# Side-chain swaps in a nanobody against Cellulomonas SsgA

The target is the sporulation and cell division protein SsgA from Cellulomonas.

Target sequence: MSETGATPVLTSADCVLVRTSATVATTVHREGAHLVVHFLQPGGVTRWMWPCEVVAAALRHPGTVSGDDAVHVVADPDTADLVVTLDGAEGSVLLAVPGDAVRTALSR

Starting nanobody, numbered sequentially along the chain: QVQLQESGGGLVQAGGSLRLSCAASGNIFGIRFMGWYRQAPGKEREFVAGIYLGLTDYADSVKGRFTISRDNAKNTVYLQMNSLKPEDTAVYYCAAYDSDIKAFYWGQGTQVTVSS

In silico complex, binder last:
């Protein structure tokens, strides 16, 4: 019986959600070539998939926007935060994401 | 402490344009995000537009009509508002997020009134 695949190691973080001027509890974990990001909100959980290479490229080049289509990322050179915009069918969202949580998730 | 000073509000006819400005002063080293929110009479304050490290976000109701920009040398954010509608009538507040203290600062607001 295979022991693989069912129990990812989640990294917890508090992200700043600009639209509400508040923090949102967040988990991040890696599945293959994507980071799986869950935003834990009172009305339920919102799930996103961010390509690992988009995020890694932003971390290698702070201040330079990485990504295309639905996800844009830039690493703040002064605070270790990532600034992310997410474009979905229901509109866009701008976030500040703690970089340590993202780096940890990428390393797994 | 950070002070935010808005300017540029006023009365304008529907279809017209206004440009709002917000200058940040004081201990601004932690200021990363700046943006605009608005509150119409009897309604909750709502997000309008924001900018952080060159990335921008807009409320759906203003996309294509409003443009946010920032002059880092002046620590000033601008909101260019085009094709104004009566439903854009509100007090517009500048806000800034300080990443070091993890708190928002708010301006006193500037009135925008769009007449039909």
């Amino acid at each position: 019986m295979s022991e693989t695949g069912a129990t990812p190691v989640l990294t917890s973080a508090d992200c700043v959600l600009v639209r509400t001027s508040a923090t949102v509890a967040t988990t991040v974990h890696r599945e293959g070539a994507h980071l799986v990001v869950h935003f834990l909100q009172p009305g339920g959980v919102t799930r996103w998939m961010w390509p690992c290479e988009v995020v890694a490229a932003a971390l290698r080049h702070p201040g330079t926007v990485s990504g295309d289509d639905a996800v844009h990322v830039v690493a703040d050179p002064d605070t270790a935060d990532l600034v992310v915009t997410l474009d979905g069918a229901e509109g866009s969202v701008l976030l500040a994401v703690p970089g340590d949580a993202v780096r940890t998730a990428l390393s797994r | 402490q950070v002070q935010l000073q808005e300017s540029g509000g006023g009365l304008v006819q529907a279809g017209g344009s206004l440009r709002l400005s917000c200058a940040a002063s004081g201990n601004i080293f932690g200021i990363r995000f700046m943006g605009w929110y608005r509150q119409a009479p009897g309604k909750e304050r709502e997000f309008v537009a924001g900018i952080y490290l060159g990335l921008t976000d807009y409320a759906d109701s203003v996309k294509g009509r409003f443009t946010i920009s920032r002059d880092n040398a002046k620590n000033t954010v601008y909101l260019q508002m085009n094709s104004l509608k009566p439903e854009d009538t509100a007090v517009y507040y500048c806000a800034a997020y300080d990443s070091d203290i993890k708190a928002f600062y708010w301006g006193q607001g500037t009135q925008v009134t769009v007449s039909s």

All structures and effects on binding described here are computational predictions, not measurements.

## 1. Position 53, L to Y

With L to Y at position 53, the binder's predicted hold on the target loosens sharply. The parent's CDR2 leucine packs against target V74 and D76, whereas tyrosine yields no reliable complex, suggesting a site sensitive to side-chain shape.

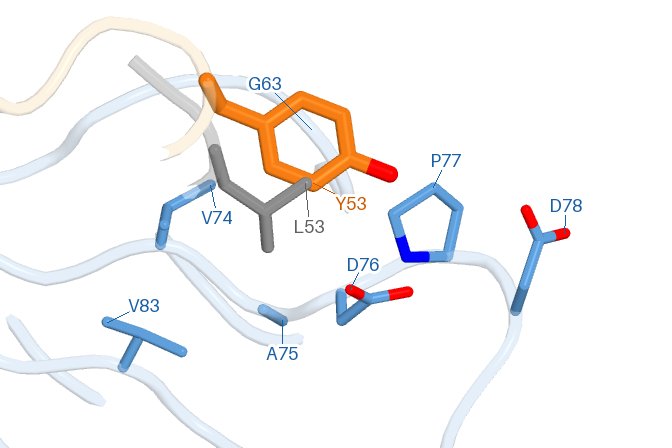
L to Y at position 53 near target V74 and D76, with the old side chain gray, the new one orange and target residues blue. Here and below, any dashes link polar atoms that lie close in one sampled model; the text follows the consensus of the predictions, so the two can differ.

## 2. Position 52, Y to R

In the prediction, Y to R at position 52 seems to hurt binding severely. The CDR2 tyrosine rests on target V83, and arginine leaves the pose uncertain. A charge is probably hard to accommodate on this nonpolar surface.

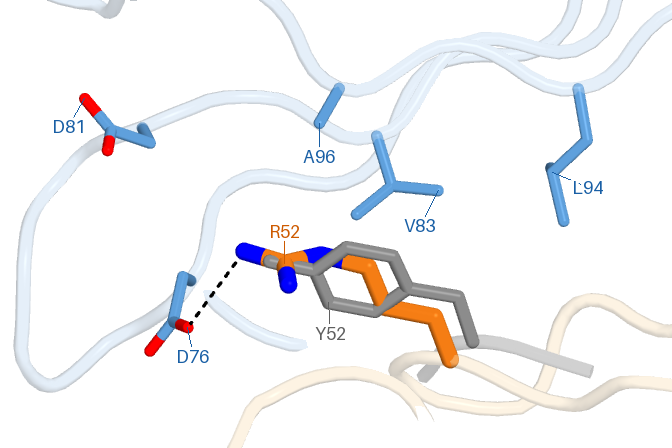
Y to R at position 52, with target V83, L94 and A96.

## 3. Position 32, R to Q

R to Q at position 32 is predicted to be neutral for binding. Glutamine keeps this CDR1 residue's packing on target T79 but loses the salt bridge to target D76, which therefore appears dispensable.

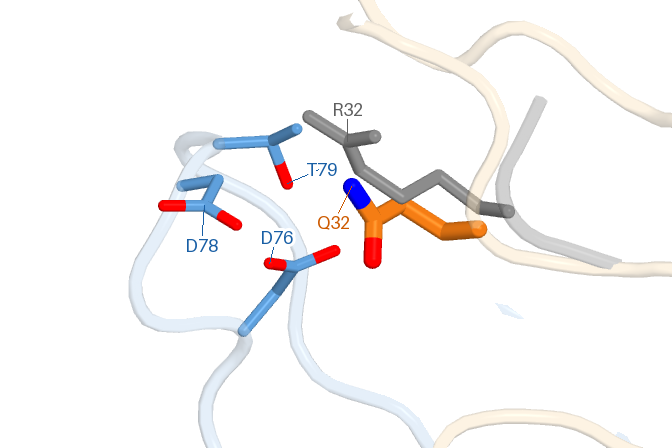
R to Q at position 32, with target D76, D78 and T79.

## 4. Position 100, D to L

D to L at position 100 tightens the modelled hold. The CDR3 aspartate has no stable contact, while leucine packs on target T79. Binder R32 also gains packing on target D76, and binder Y52 on target V18 and A96. Removing a negative charge near an acidic target loop may contribute. This candidate becomes the parent.

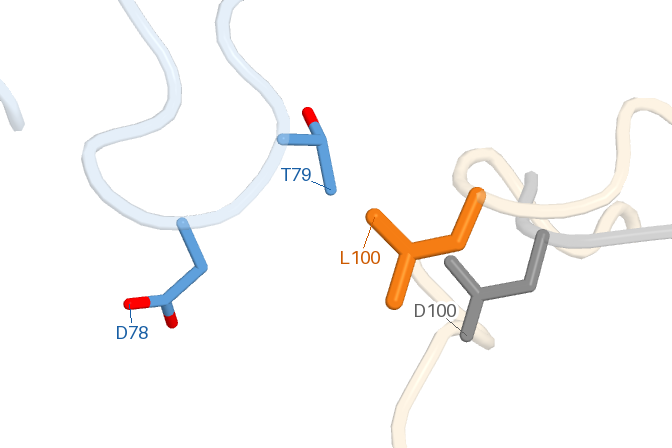
D to L at position 100, with target D78 and T79.

## 5. Position 104, F to I

F to I at position 104 seems highly damaging to predicted binding. The CDR3 phenylalanine lies against target V16 and S21, and no dependable pose emerges with isoleucine. A branched aliphatic group apparently cannot replace the flat ring.

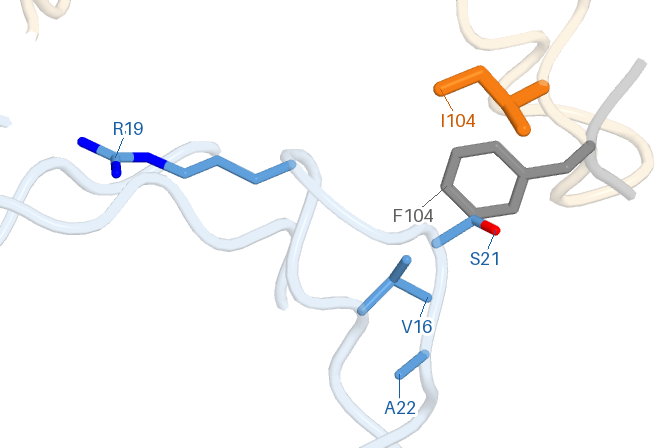
F to I at position 104, with target V16 and S21.

## 6. Position 53, L to E

L to E at position 53 is predicted to be strongly detrimental. Leucine now packs on target V74, D76 and V83, but the glutamate variant cannot be placed reliably. Its carboxylate would likely sit poorly among valines and beside an aspartate.

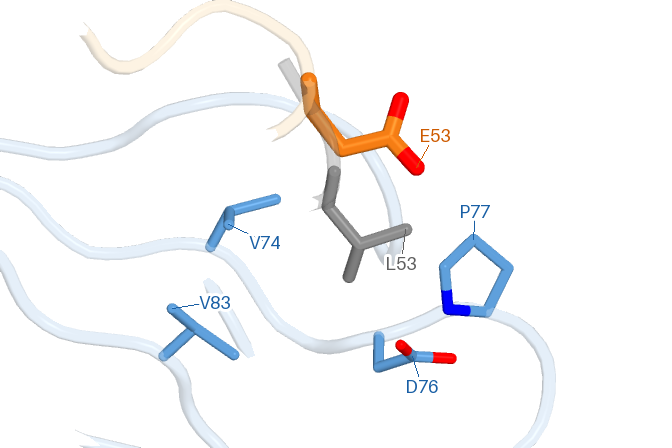
L to E at position 53, with target V74, D76 and V83.

## 7. Position 53, L to K

With L to K at position 53, the computed hold weakens greatly. Lysine could in principle pair with target D76, yet it too gives no credible complex. Leucine's nonpolar fit against target V74 and V83 seems to matter more than charge complementarity.

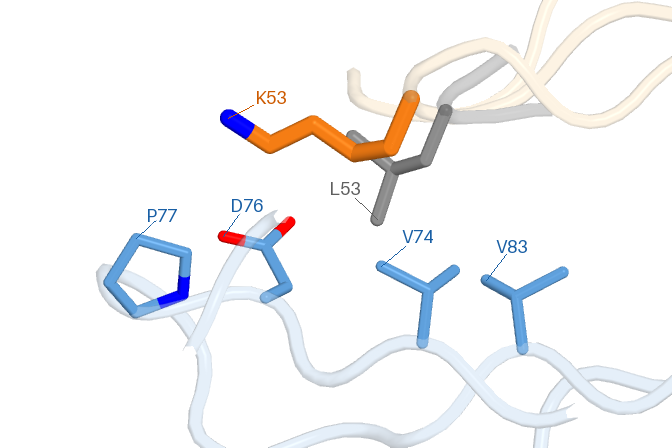
L to K at position 53, with target V74, D76 and V83.

## 8. Position 29, F to Y

F to Y at position 29 seems not to matter for predicted binding. Neither ring makes a lasting contact from this CDR1 position, so the added hydroxyl has no evident target partner.

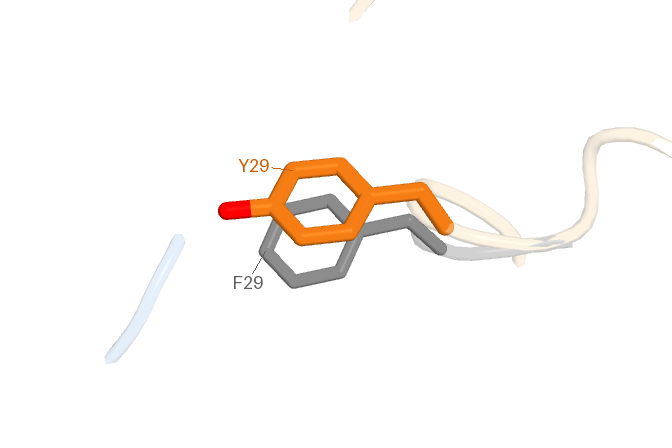
F to Y at position 29, with no target residue close enough to draw.

## 9. Position 59, A to R

A to R at position 59 is expected to be neutral. Both side chains only graze target R19 from CDR2, probably too lightly for the added positive charge to matter.

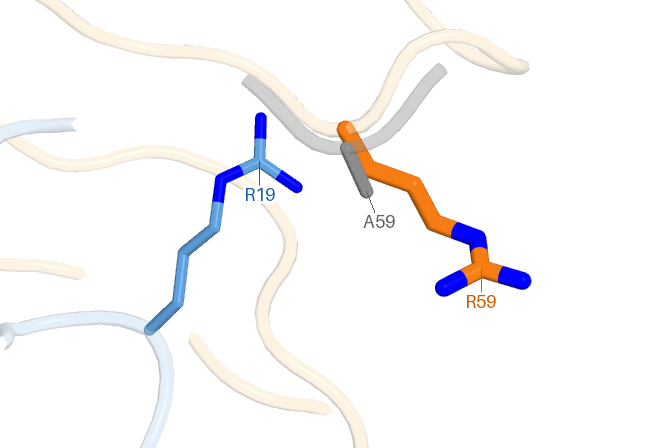
A to R at position 59, with target R19.

## 10. Position 100, L to G

With L to G at position 100, the predicted hold loosens. Glycine gives up the packing on target T79, as does binder S99. Binder Y52 leaves target V18, and binder K102 loses its salt bridge to target D81, although binder D57 gains a hydrogen bond to the target L94 backbone. Leucine may thus steady CDR3 beyond simply removing a charge.

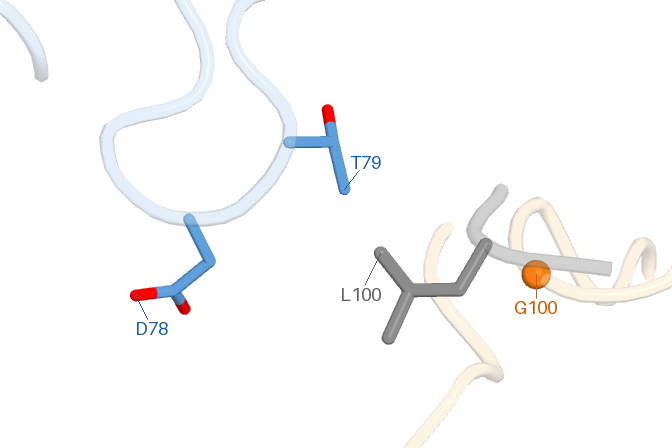
L to G at position 100, with target D78 and T79.

## 11. Position 52, Y to M

Y to M at position 52 seems to help binding in the prediction. Methionine keeps tyrosine's packing on target V83, L94 and A96, though not V18. Binder F33, L55 and D57 gain packing on target L94, V84 and S92, respectively, while binder S99 and L100 leave target T79. A flexible nonpolar chain may let CDR2 settle better against the target strands. This candidate is the new parent.

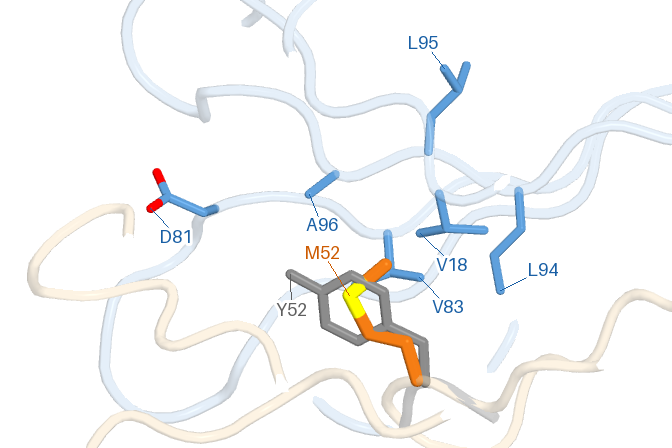
Y to M at position 52, with target V18, V83, L94 and A96.

## 12. Position 104, F to W

F to W at position 104 is predicted to be neutral. Tryptophan loses target V16 but still packs on target S21 and hydrogen-bonds to its backbone, apparently an even trade.

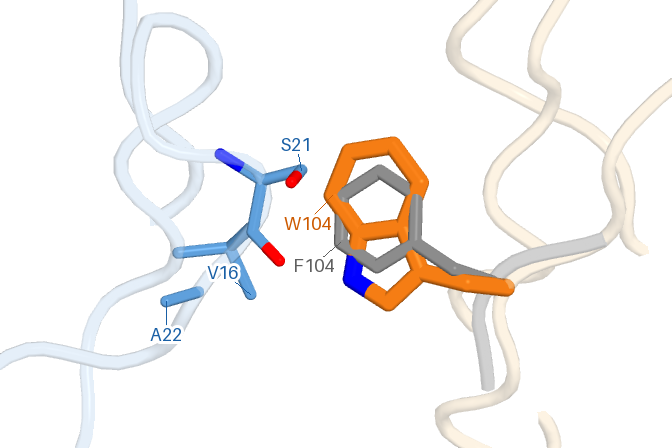
F to W at position 104, with target V16 and S21.

## 13. Position 104, F to Y

With F to Y at position 104, the modelled hold slackens. Tyrosine keeps target S21, loses V16 and hydrogen-bonds to the target V18 backbone. Binder Y37 switches its hydrogen bond from that backbone to that of target R19. Binder F47 loses target V18, and binder M52 trades target L94 for V18. The hydroxyl may be displacing a better arrangement.

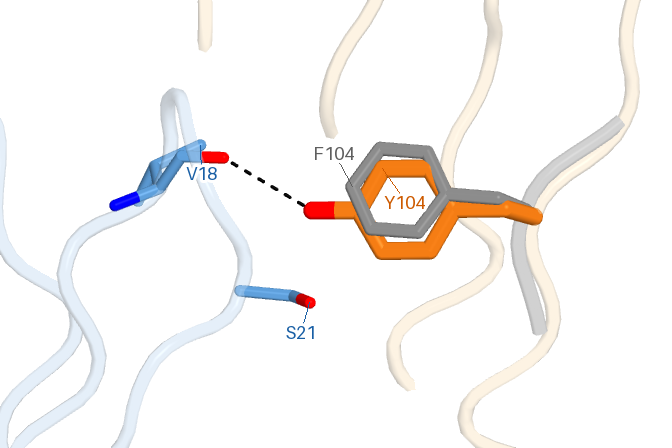
F to Y at position 104, with target V18 and S21 and the old binder laid onto the new pose.

## 14. Position 52, M to R

M to R at position 52 seems to hurt predicted binding badly. Methionine's packing on target V83, L94 and A96 gives way to an unresolved pose. Both chains are long and flexible, which points to arginine's charged tip as the problem.

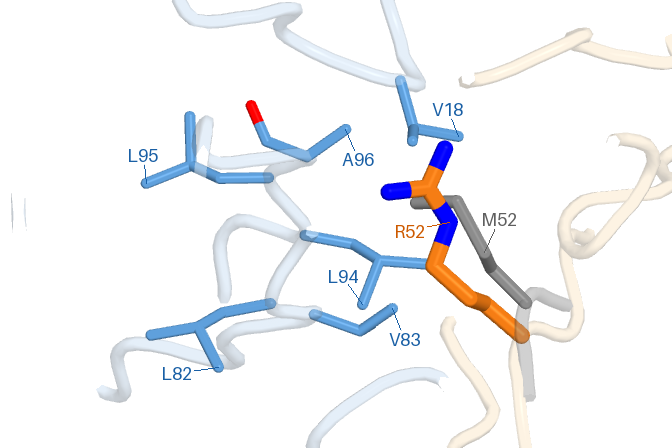
M to R at position 52, with target V83, L94 and A96.

## 15. Position 56, T to I

T to I at position 56 is predicted to be beneficial. Both residues merely brush target T85 from CDR2, so the contacts do not explain the gain. The swap is carried into the parent.

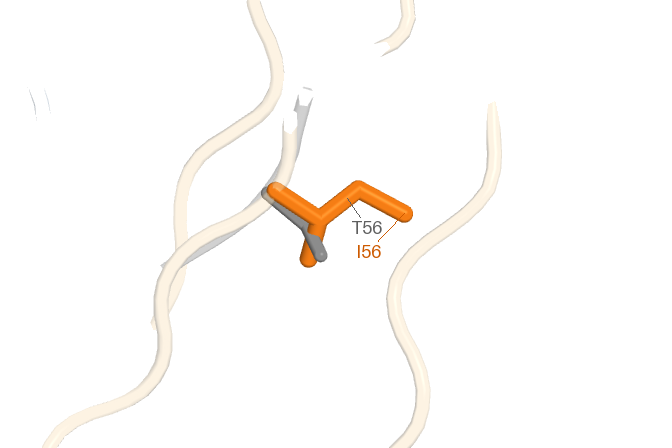
T to I at position 56, with no target residue close enough to draw.

## 16. Position 97, Y to R

With Y to R at position 97, the computed hold loosens. The CDR3 tyrosine packs on target V16, whereas arginine packs on target S21 and hydrogen-bonds to it and to the V18 backbone. The pose shifts: binder Y37 moves from target V18 to R19, binder F47 loses target V18 while binder M52 gains it, and binder F33 loses target L94. The new polar bonds apparently do not repay this rearrangement.

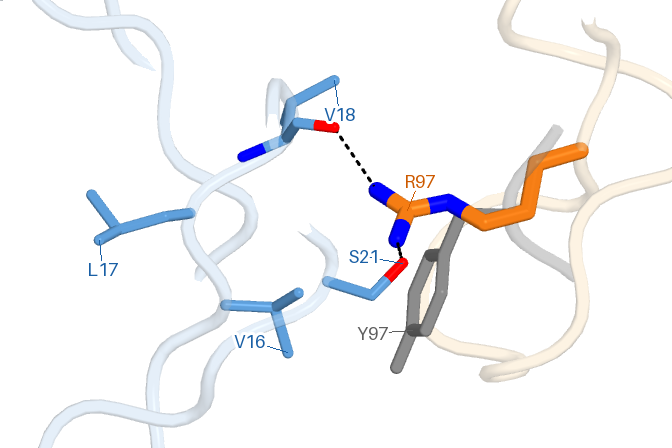
Y to R at position 97, with target V16, V18 and S21.

## 17. Position 29, F to N

F to N at position 29 seems immaterial to predicted binding. Phenylalanine only skims target D78 in this parent and asparagine makes no steady contact, consistent with a peripheral position.

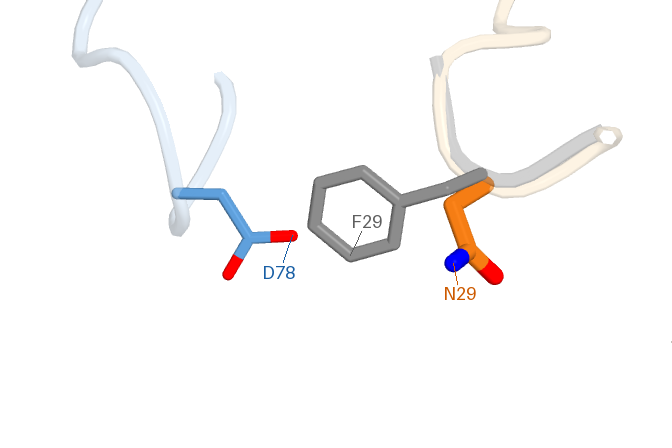
F to N at position 29, with target D78.

## 18. Position 53, L to W

L to W at position 53 is predicted to be detrimental. Tryptophan retains target V74, D76 and V83, reaches target G63 and P77, and hydrogen-bonds to D76. Binder S99 and L100 also regain target T79. However, binder L55 loses target H72, V74 and V84, suggesting that the large ring gains contacts at its neighbor's expense.

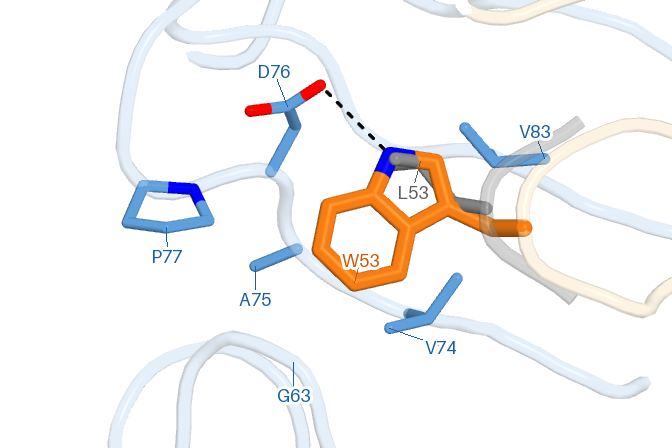
L to W at position 53, with target G63, V74, D76, P77 and V83.

## 19. Position 97, Y to I

With Y to I at position 97, the predicted hold loosens drastically. Isoleucine loses target V16 and makes only marginal contact with V18. Binder F47 also leaves target V18, and binder M52 leaves target L94 and A96. The tyrosine ring may help position the wider interface.

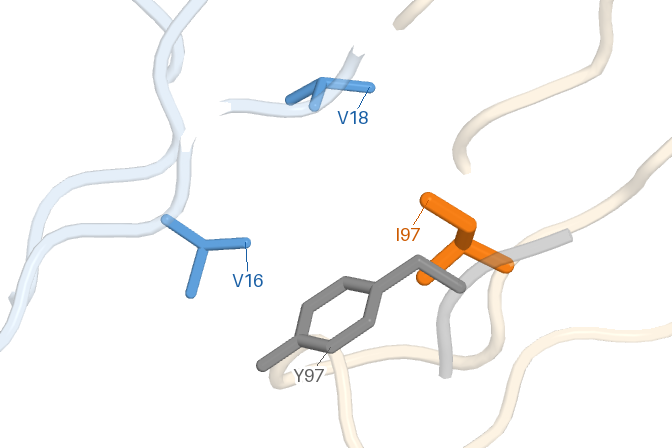
Y to I at position 97, with target V16 and V18.

## Final design and target preferences

The best design is candidate 15, combining D to L at position 100, Y to M at position 52 and T to I at position 56. It has a confidently modelled interface and is predicted to bind far better than the starting nanobody.

Final sequence: QVQLQESGGGLVQAGGSLRLSCAASGNIFGIRFMGWYRQAPGKEREFVAGIMLGLIDYADSVKGRFTISRDNAKNTVYLQMNSLKPEDTAVYYCAAYDSLIKAFYWGQGTQVTVSS

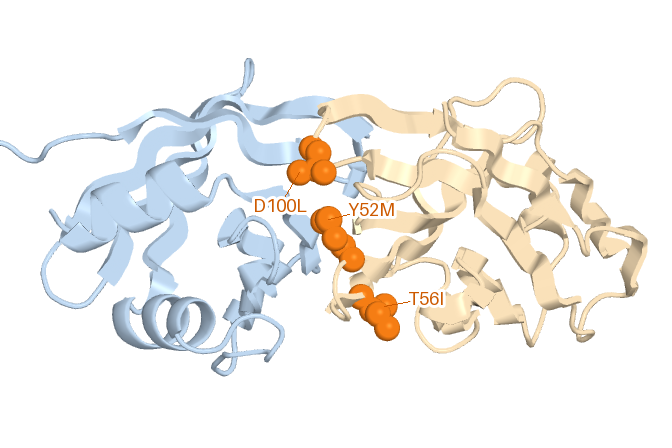
The final complex, with the target pale blue, the binder pale orange and side chains that differ from the start as orange spheres.

The predictions favor nonpolar CDR2 side chains of moderate size on the target's strands: methionine at binder position 52 against target V83, L94 and A96, and leucine at 53 against target V74, D76 and V83. Near target V16 and S21, they favor tyrosine at binder position 97 and phenylalanine or tryptophan at 104. Isoleucine at 56 and leucine at 100 are also preferred, although neither packs steadily on the final target surface.

Several untested binder residues complete the modelled interface. L55 packs broadly, including on target V74 and V83, while D57 forms a salt bridge with target R19. F33, Y37 and F47 meet target V18, and W106 rests on target S21. Binder positions 29, 32 and 59 tolerate the swaps tried.

The predictions disfavor arginine at binder position 52, charged or aromatic residues at 53, isoleucine at 97 or 104, arginine at 97, tyrosine at 104 and glycine at 100. On this target, a new hydrogen bond appears to be a poor bargain when it costs neighboring residues their packing.